Scientist: The target is a cupin type-2 domain-containing protein from Alphaproteobacteria: MHVTRFADAKPYDARRHHAMVGLQLQGGAESATEAFTCGLSHFLPGGGAEMSASAAEKLYIVVSGEVTVLTEAGTVTLGPLDSCHLAPGEARAIENRSNAVASMLVVLSKTRG

The starting nanobody is: EVQLVESGGRLVRTGGSLRLSCAASGSTEKPYIMGWFRQAPGKEREVVALIWSEGGRTWHADFVKGRFTISRDNAKNTVYLQMNSLKPEDTAVYYCAAFYLNINKLYWGQGTQVTVSS

In silico complex, binder last:
Amino acid sequence: MHVTRFADAKPYDARRHHAMVGLQLQGGAESATEAFTCGLSHFLPGGGAEMSASAAEKLYIVVSGEVTVLTEAGTVTLGPLDSCHLAPGEARAIENRSNAVASMLVVLSKTRG
Amino acid sequence: EVQLVESGGRLVRTGGSLRLSCAASGSTEKPYIMGWFRQAPGKEREVVALIWSEGGRTWHADFVKGRFTISRDNAKNTVYLQMNSLKPEDTAVYYCAAFYLNINKLYWGQGTQVTVSS
Repeated sequence: MHVTRFADAKPYDARRHHAMVGLQLQGGAESATEAFTCGLSHFLPGGGAEMSASAAEKLYIVVSGEVTVLTEAGTVTLGPLDSCHLAPGEARAIENRSNAVASMLVVLSKTRG
Repeated sequence: EVQLVESGGRLVRTGGSLRLSCAASGSTEKPYIMGWFRQAPGKEREVVALIWSEGGRTWHADFVKGRFTISRDNAKNTVYLQMNSLKPEDTAVYYCAAFYLNINKLYWGQGTQVTVSS
């Protein structure tokens, strides 16, 4: 069992993101997870991620505020406790269109150990 | 409580330059990110530029890239926006913002008016 206290979570930046702060909760340098990583993303107003795809399967779970997710299948705005699934290779963009910080858990699959 | 005080907004001619400043006070913690947003009448507030407390890292929106430069004074919790080659479409109220990561809180200043005339 590995515990990450929220107060000790390390900030990181993600490529193709702007006005965003990520906190590493599990995986990466924090813990030796096998199947997935988990981060918490804080999106400042107007912050987001560029339209892009990755090999990772993704889950987004909004903790507070609003997050708009854009895919070829459509656009959705998620509020607190709303979630969405993105398939491996599915392209998406993220936008915080509000004037408040939006916070979202990001669970990513790992493709290799 | 955290307070942000902007200054420097005024009327300038197209092609002119202006420097905005913003000082953060009221906390012993440093803001993790400071930055500038703007809001023109009838439009949504938009992010202009951000600066991180560590490493001198900055980010600028594409619509100001090459014209505006964000900077900070490390000793004073003060952020600056150097605005060059100003255009009428830069006319807006400019807001300072500070994000405190430890409490997940974004603070706003009262705004300073920038007006760019033809």

All structures and binding effects here are predicted from modelled interfaces rather than measured.

The first candidate changes the binder's Leu101 to Thr and Asn104 to Thr, both in CDR3. Leu101 rests on target Val21 and Leu23, while Asn104 hydrogen-bonds to target His42 and Ser103. Is that favourable or unfavourable for binding?

Colleague: Unfavourable, by prediction, so the starting design stays. Thr101 only grazes target Phe6 and Val21. Thr104 still meets His42, but both hydrogen bonds are gone. Binder Ile33 gains contact with Val21, yet the shorter side chains probably give up more than that restores.

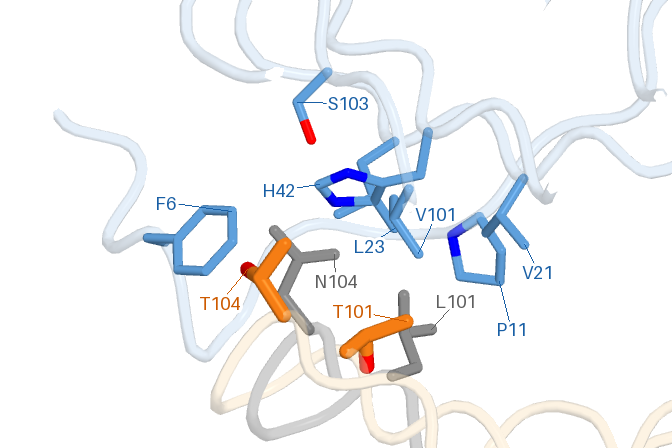
Leu101 to Thr and Asn104 to Thr, old side chains gray and new orange, with target Val21, Leu23, His42 and Ser103 in blue. Only one of the repeated predictions is pictured each time, with dashes for its possible hydrogen bonds; the discussion ignores those that don't recur across predictions.

Scientist: Arg57 in CDR2 forms a salt bridge with target Asp13. Would Arg57 to Leu bind less well than the best design so far?

Colleague: Yes, it is predicted to bind far less well. Leucine hardly reaches Asp13 and has no positive charge to pair with it, which likely explains the loss.

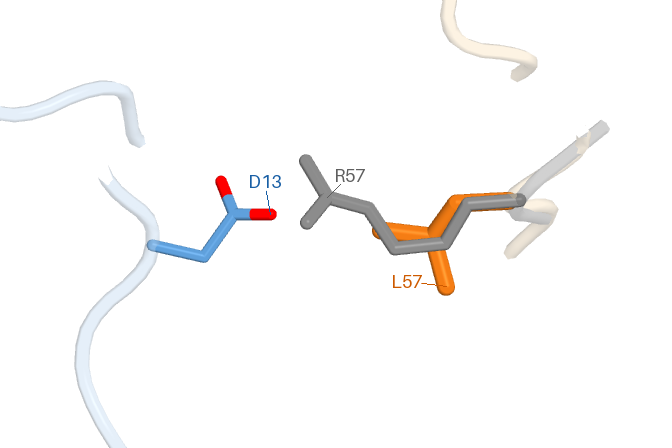
Arg57 to Leu, with target Asp13.

Scientist: Take that same salt-bridging Arg57 to Ser, along with Ile103 to Val at a CDR3 position with no lasting target contact. Does this favour or disfavour binding?

Colleague: It strongly disfavours predicted binding, so neither is kept. Neither new residue holds a contact. The missing salt bridge is the likely cause, since both candidates lacking Arg57 suffer, though Val103 is not assessed alone.

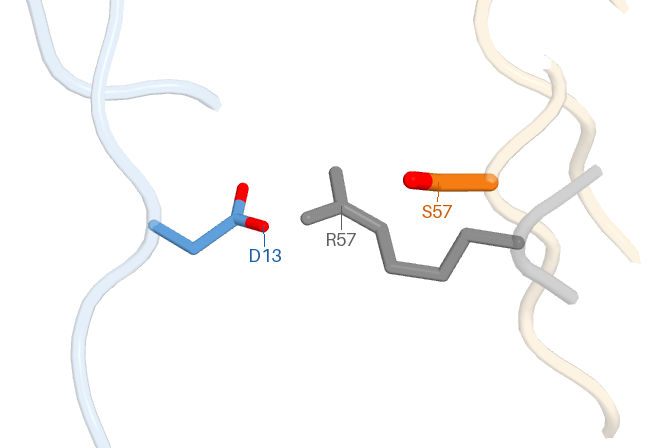
Arg57 to Ser, with target Asp13.

Scientist: In CDR3, Phe99 lies against target His42, Leu44 and Val101, and binder Leu101 against target Val21 and Leu23. Is Phe99 to Thr with Leu101 to Glu an upgrade?

Colleague: No, it's a large predicted downgrade. No reliable binding arrangement emerges, so I can't describe new contacts. Removing an aromatic ring and bringing a charge to a mostly hydrophobic patch could both hurt.

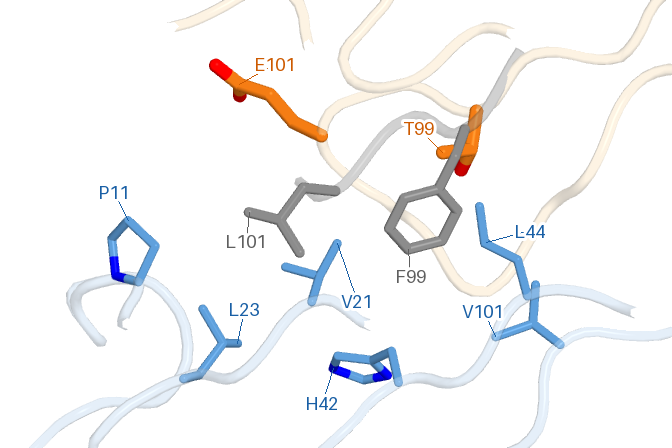
Phe99 to Thr and Leu101 to Glu, with target Val21, Leu23, His42, Leu44 and Val101.

Scientist: Trp52 in CDR2 just brushes target Asp13. Should I worry about what Trp52 to Tyr does to binding?

Colleague: No, it is expected to enhance it, and this becomes the best design so far. Tyr52 hydrogen-bonds to the backbone of target Ala19 and Met20. Its smaller ring seems to place a hydroxyl where the target's main chain can use it.

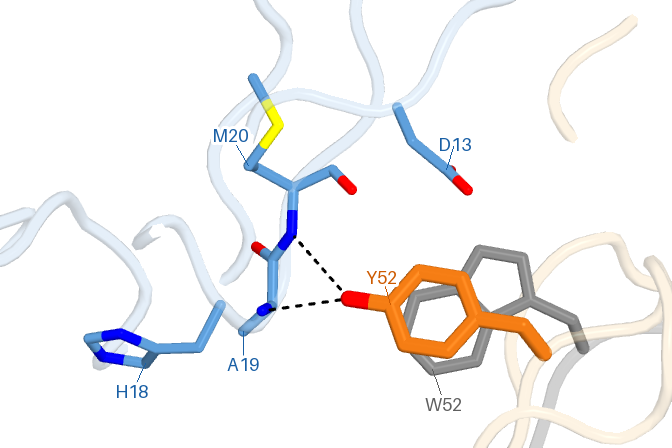
Trp52 to Tyr, with target Asp13, His18, Ala19 and Met20.

Scientist: Binder Leu101 now touches target Pro11, Val21 and Leu23, while Leu106, also in CDR3, touches target Leu44, Pro45 and Val101. Would Leu101 to Trp with Leu106 to Gln bind more tightly or more loosely?

Colleague: Far more loosely, the prediction says, and both leucines stay. The binder can't be placed with confidence. Tryptophan may crowd its site, or polar glutamine may suit its hydrophobic neighbours poorly; the effects can't be separated.

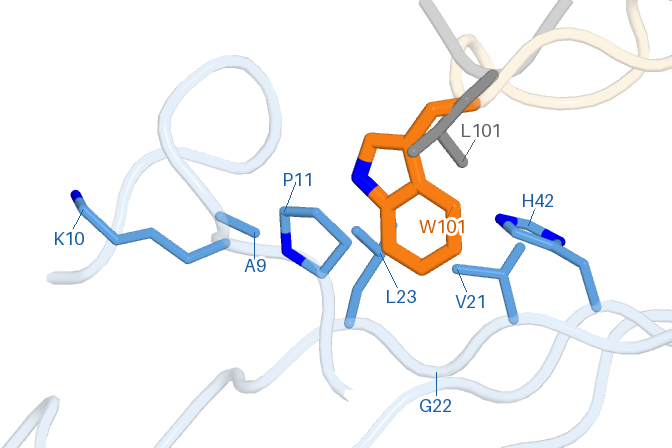
Leu101 to Trp laid onto the earlier design's pose, with target Pro11, Val21, Leu23 and His42.

Scientist: Tyr52 has those backbone bonds to target Ala19 and Met20. Is Tyr52 to Ile favourable or unfavourable?

Colleague: Very unfavourable in the model, so Tyr52 stays. Ile52 settles against target Val21 and the binder shifts. Its Ile33, Phe37 and Val47 gain contacts while its Phe99 and Leu101 lose some. Isoleucine's side chain cannot hydrogen-bond, suggesting that tyrosine helps fix the binder's position.

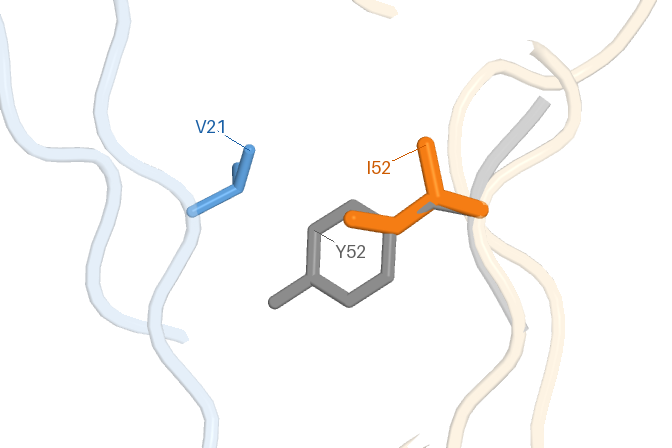
Tyr52 to Ile, with the old binder laid onto the new pose beside target Val21.

Scientist: Would Leu101 to Val, at the position touching target Pro11, Val21 and Leu23, bind less well?

Colleague: No, about as well by prediction, and leucine is retained. Valine lets go of Pro11 but keeps Val21 and Leu23, which may be the more important hydrophobic contacts.

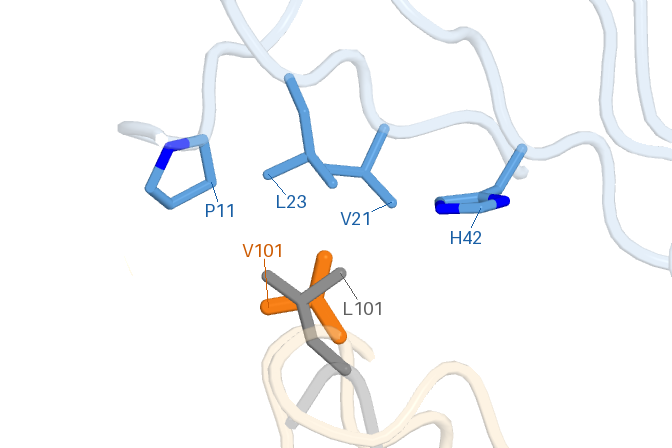
Leu101 to Val, with target Pro11, Val21, Leu23 and His42.

Scientist: Asn102 in CDR3 has no consistent contact with the target. Does Asn102 to Tyr favour or disfavour binding?

Colleague: It favours predicted binding and is carried forward. Tyr102 lies against target Phe6, Ala7 and Leu23 and hydrogen-bonds to the backbone of Ala9. Binder Ile33 picks up target Val21, while binder Asn104 trades target His42 for Phe6. The larger ring probably helps by reaching surface that asparagine leaves unused.

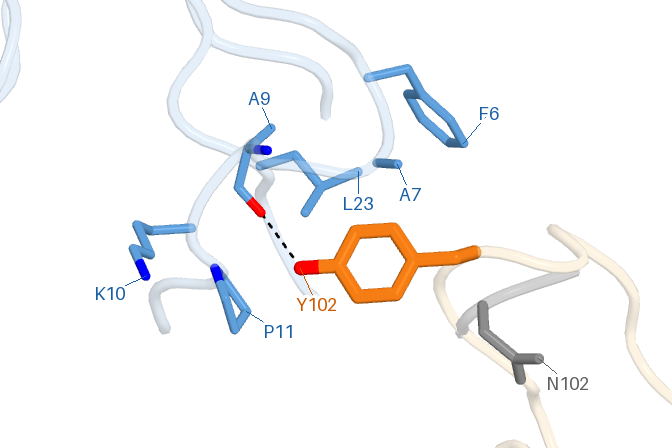
Asn102 to Tyr, with target Phe6, Ala7, Ala9 and Leu23.

Scientist: With binder Asn104 now leaning on target Phe6, is Asn104 to Ser an upgrade?

Colleague: No, it's computed to be a sideways move, and Asn104 remains. Serine only skims target Phe6 and His42. Asparagine has already lost its His42 hydrogen bond in this design, so there may be little left to lose.

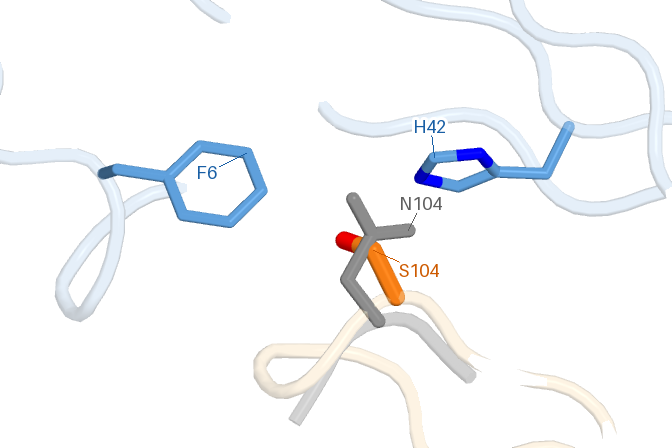
Asn104 to Ser, with target Phe6 and His42.

Scientist: In CDR1, Thr28 makes no stable contact, and Tyr32 sits against target Pro11 and Val21. Should I worry about Thr28 to Lys with Tyr32 to Asp?

Colleague: Yes, binding is predicted to worsen, so the pair is dropped. Neither new residue engages the target. Binder Tyr102 and Asn104 leave target Phe6, while Leu101 and Asn104 gain target His42. Losing the packing of the Tyr32 ring is a plausible cost.

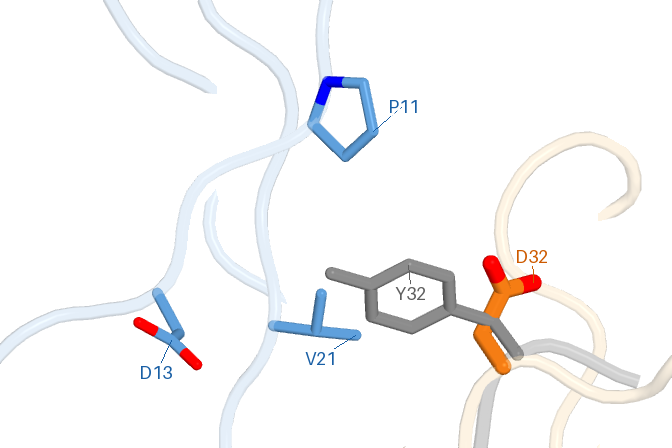
Tyr32 to Asp, with target Pro11, Asp13 and Val21.

Scientist: Glu54 in CDR2 grazes target Pro11, and binder Leu101 still covers target Pro11, Val21 and Leu23. Does Glu54 to Leu with Leu101 to Val bind more tightly or more loosely?

Colleague: Neither; predicted binding is about the same, and the pair isn't adopted. Leu54 only brushes target Pro11 and Tyr12, and the new valine loses Pro11. Binder Asn104 regains hydrogen bonds to target His42 and Ser103, but contacts with target Met20 and Phe6 disappear. The gains and losses may cancel.

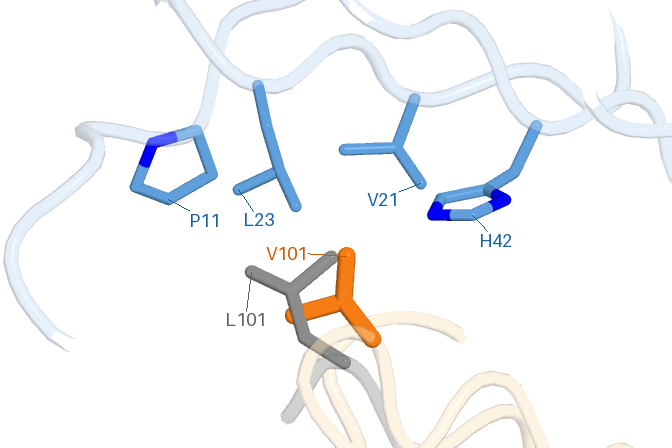
Leu101 to Val, with target Pro11, Val21, Leu23 and His42.

Scientist: Is Thr28 to Lys alone, at that CDR1 position without a target partner, favourable or unfavourable?

Colleague: Neither; it looks neutral in the model, and Thr28 stays. Lysine finds no partner either. That points to Tyr32 to Asp as the likely liability when the two are paired.

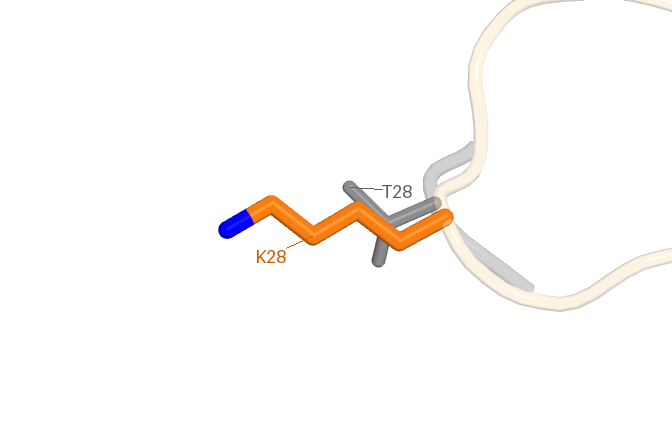
Thr28 to Lys, with no target residue near enough to draw.

Scientist: Now combine Tyr32 to Asp with Glu54 to Leu. The tyrosine rests on target Pro11 and Val21, and the glutamate scarcely meets Pro11. Does this favour or disfavour binding?

Colleague: It favours binding in the prediction, and both replacements join the best design so far. Asp32 has no regular contact, but Leu54 now nestles against target Pro11, Tyr12 and Asp13. Binder Arg57 adds a hydrogen bond to the backbone of target His17, and binder Leu101 gains target Gly22 and His42, although the Met20 bond and Phe6 contacts go.

Neither replacement brings a gain in its earlier pairing, so they may depend on each other. Perhaps removing the bulky tyrosine lets leucine settle beside Pro11.

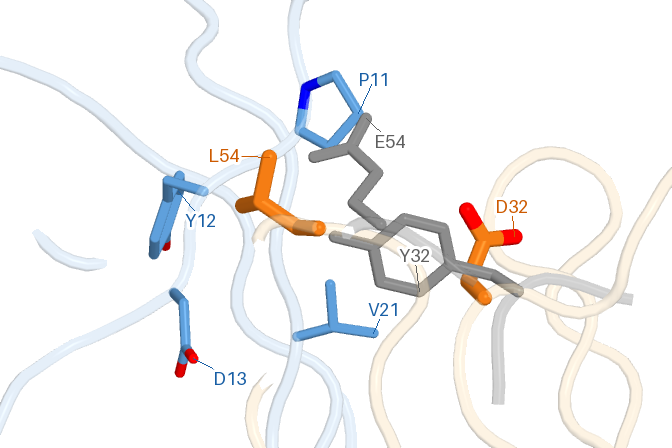
Tyr32 to Asp and Glu54 to Leu, with target Pro11, Tyr12, Asp13 and Val21.

Scientist: Leu50 in CDR2 contacts target Ala19. Would Leu50 to Arg bind less well?

Colleague: Yes, far less well by prediction. Arg50 still meets Ala19, and binder Tyr52 recovers its bond to target Met20, but binder Leu54 loses its hold on target Pro11, Tyr12 and Asp13. A long, charged side chain probably fits poorly here and disturbs the rest of the loop.

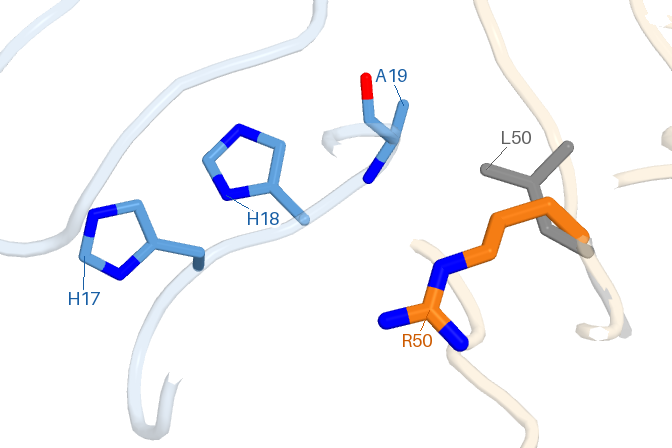
Leu50 to Arg, with target His17, His18 and Ala19.

Scientist: In the best design so far, Leu54 lies along target Pro11, Tyr12 and Asp13. Is Leu54 to Tyr an upgrade?

Colleague: No, it's a predicted downgrade, so leucine stays. Tyr54 makes only glancing contact with Pro11 and Asp13, although binder Tyr52 again bonds to target Met20. The flat ring seems to match this surface less well than branched leucine.

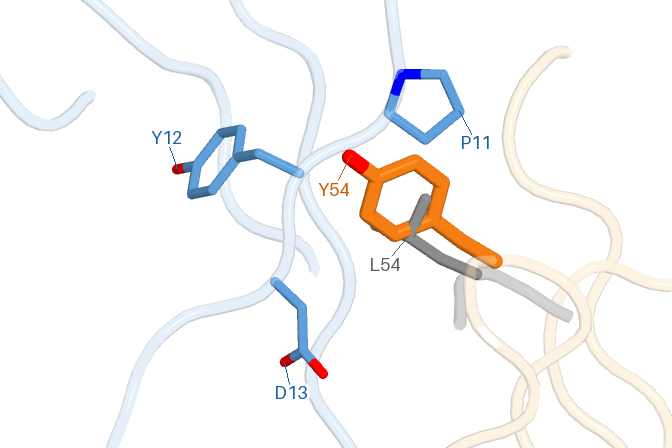
Leu54 to Tyr, with target Pro11, Tyr12 and Asp13.

Scientist: Binder Tyr52 touches target Asp13 and bonds to the Ala19 backbone, while Leu54 covers target Pro11 through Asp13. Should I worry about Tyr52 to Trp with Leu54 to Arg?

Colleague: Yes, binding is predicted to worsen sharply. Trp52 merely skims target Asp13, Met20 and Val21, and Arg54 keeps only Pro11. Binder Arg57 gains packing against Asp13 but loses its bond to target His17. Lost backbone bonds and lost leucine packing probably both contribute.

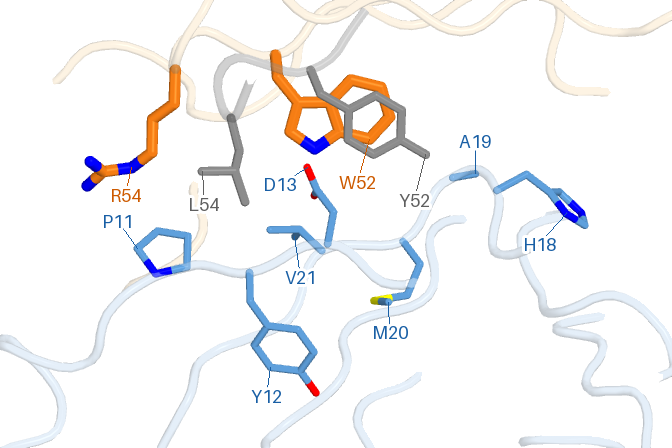
Tyr52 to Trp and Leu54 to Arg, with target Pro11, Tyr12, Asp13, Ala19 and Met20.

Scientist: Which design comes out best overall?

Colleague: The one carrying Tyr32 to Asp, Trp52 to Tyr, Glu54 to Leu and Asn102 to Tyr. Its interface is modelled with confidence, and it is predicted to bind far better than the start: EVQLVESGGRLVRTGGSLRLSCAASGSTEKPDIMGWFRQAPGKEREVVALIYSLGGRTWHADFVKGRFTISRDNAKNTVYLQMNSLKPEDTAVYYCAAFYLYINKLYWGQGTQVTVSS

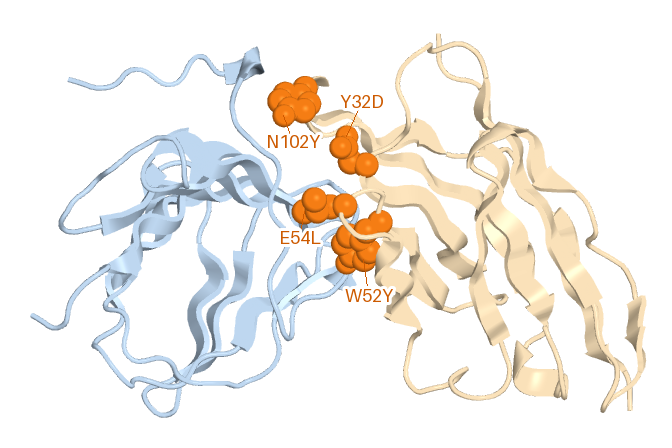
The final complex, target pale blue and binder pale orange, with side chains that differ from the start as orange spheres.

Scientist: What does this target want from a binder?

Colleague: The predictions favour hydrophobic CDR3 side chains at 99, 101 and 106, covering target Val21, Leu23, Leu44, Pro45 and Val101. Valine is tolerated at binder position 101, whereas candidates with polar, charged or much bulkier residues in this group fare poorly, though always as paired replacements.

They also favour tyrosines at 52 and 102, which combine packing with hydrogen bonds to the target backbone, and arginine at 57 to pair with target Asp13. Leucine suits 50, and also 54 when accompanied by Asp32. Binder positions 28 and 104 look more forgiving.

The things to avoid, by these predictions, are removing the salt bridge, giving up Tyr52, putting arginine at 50 and enlarging Leu54.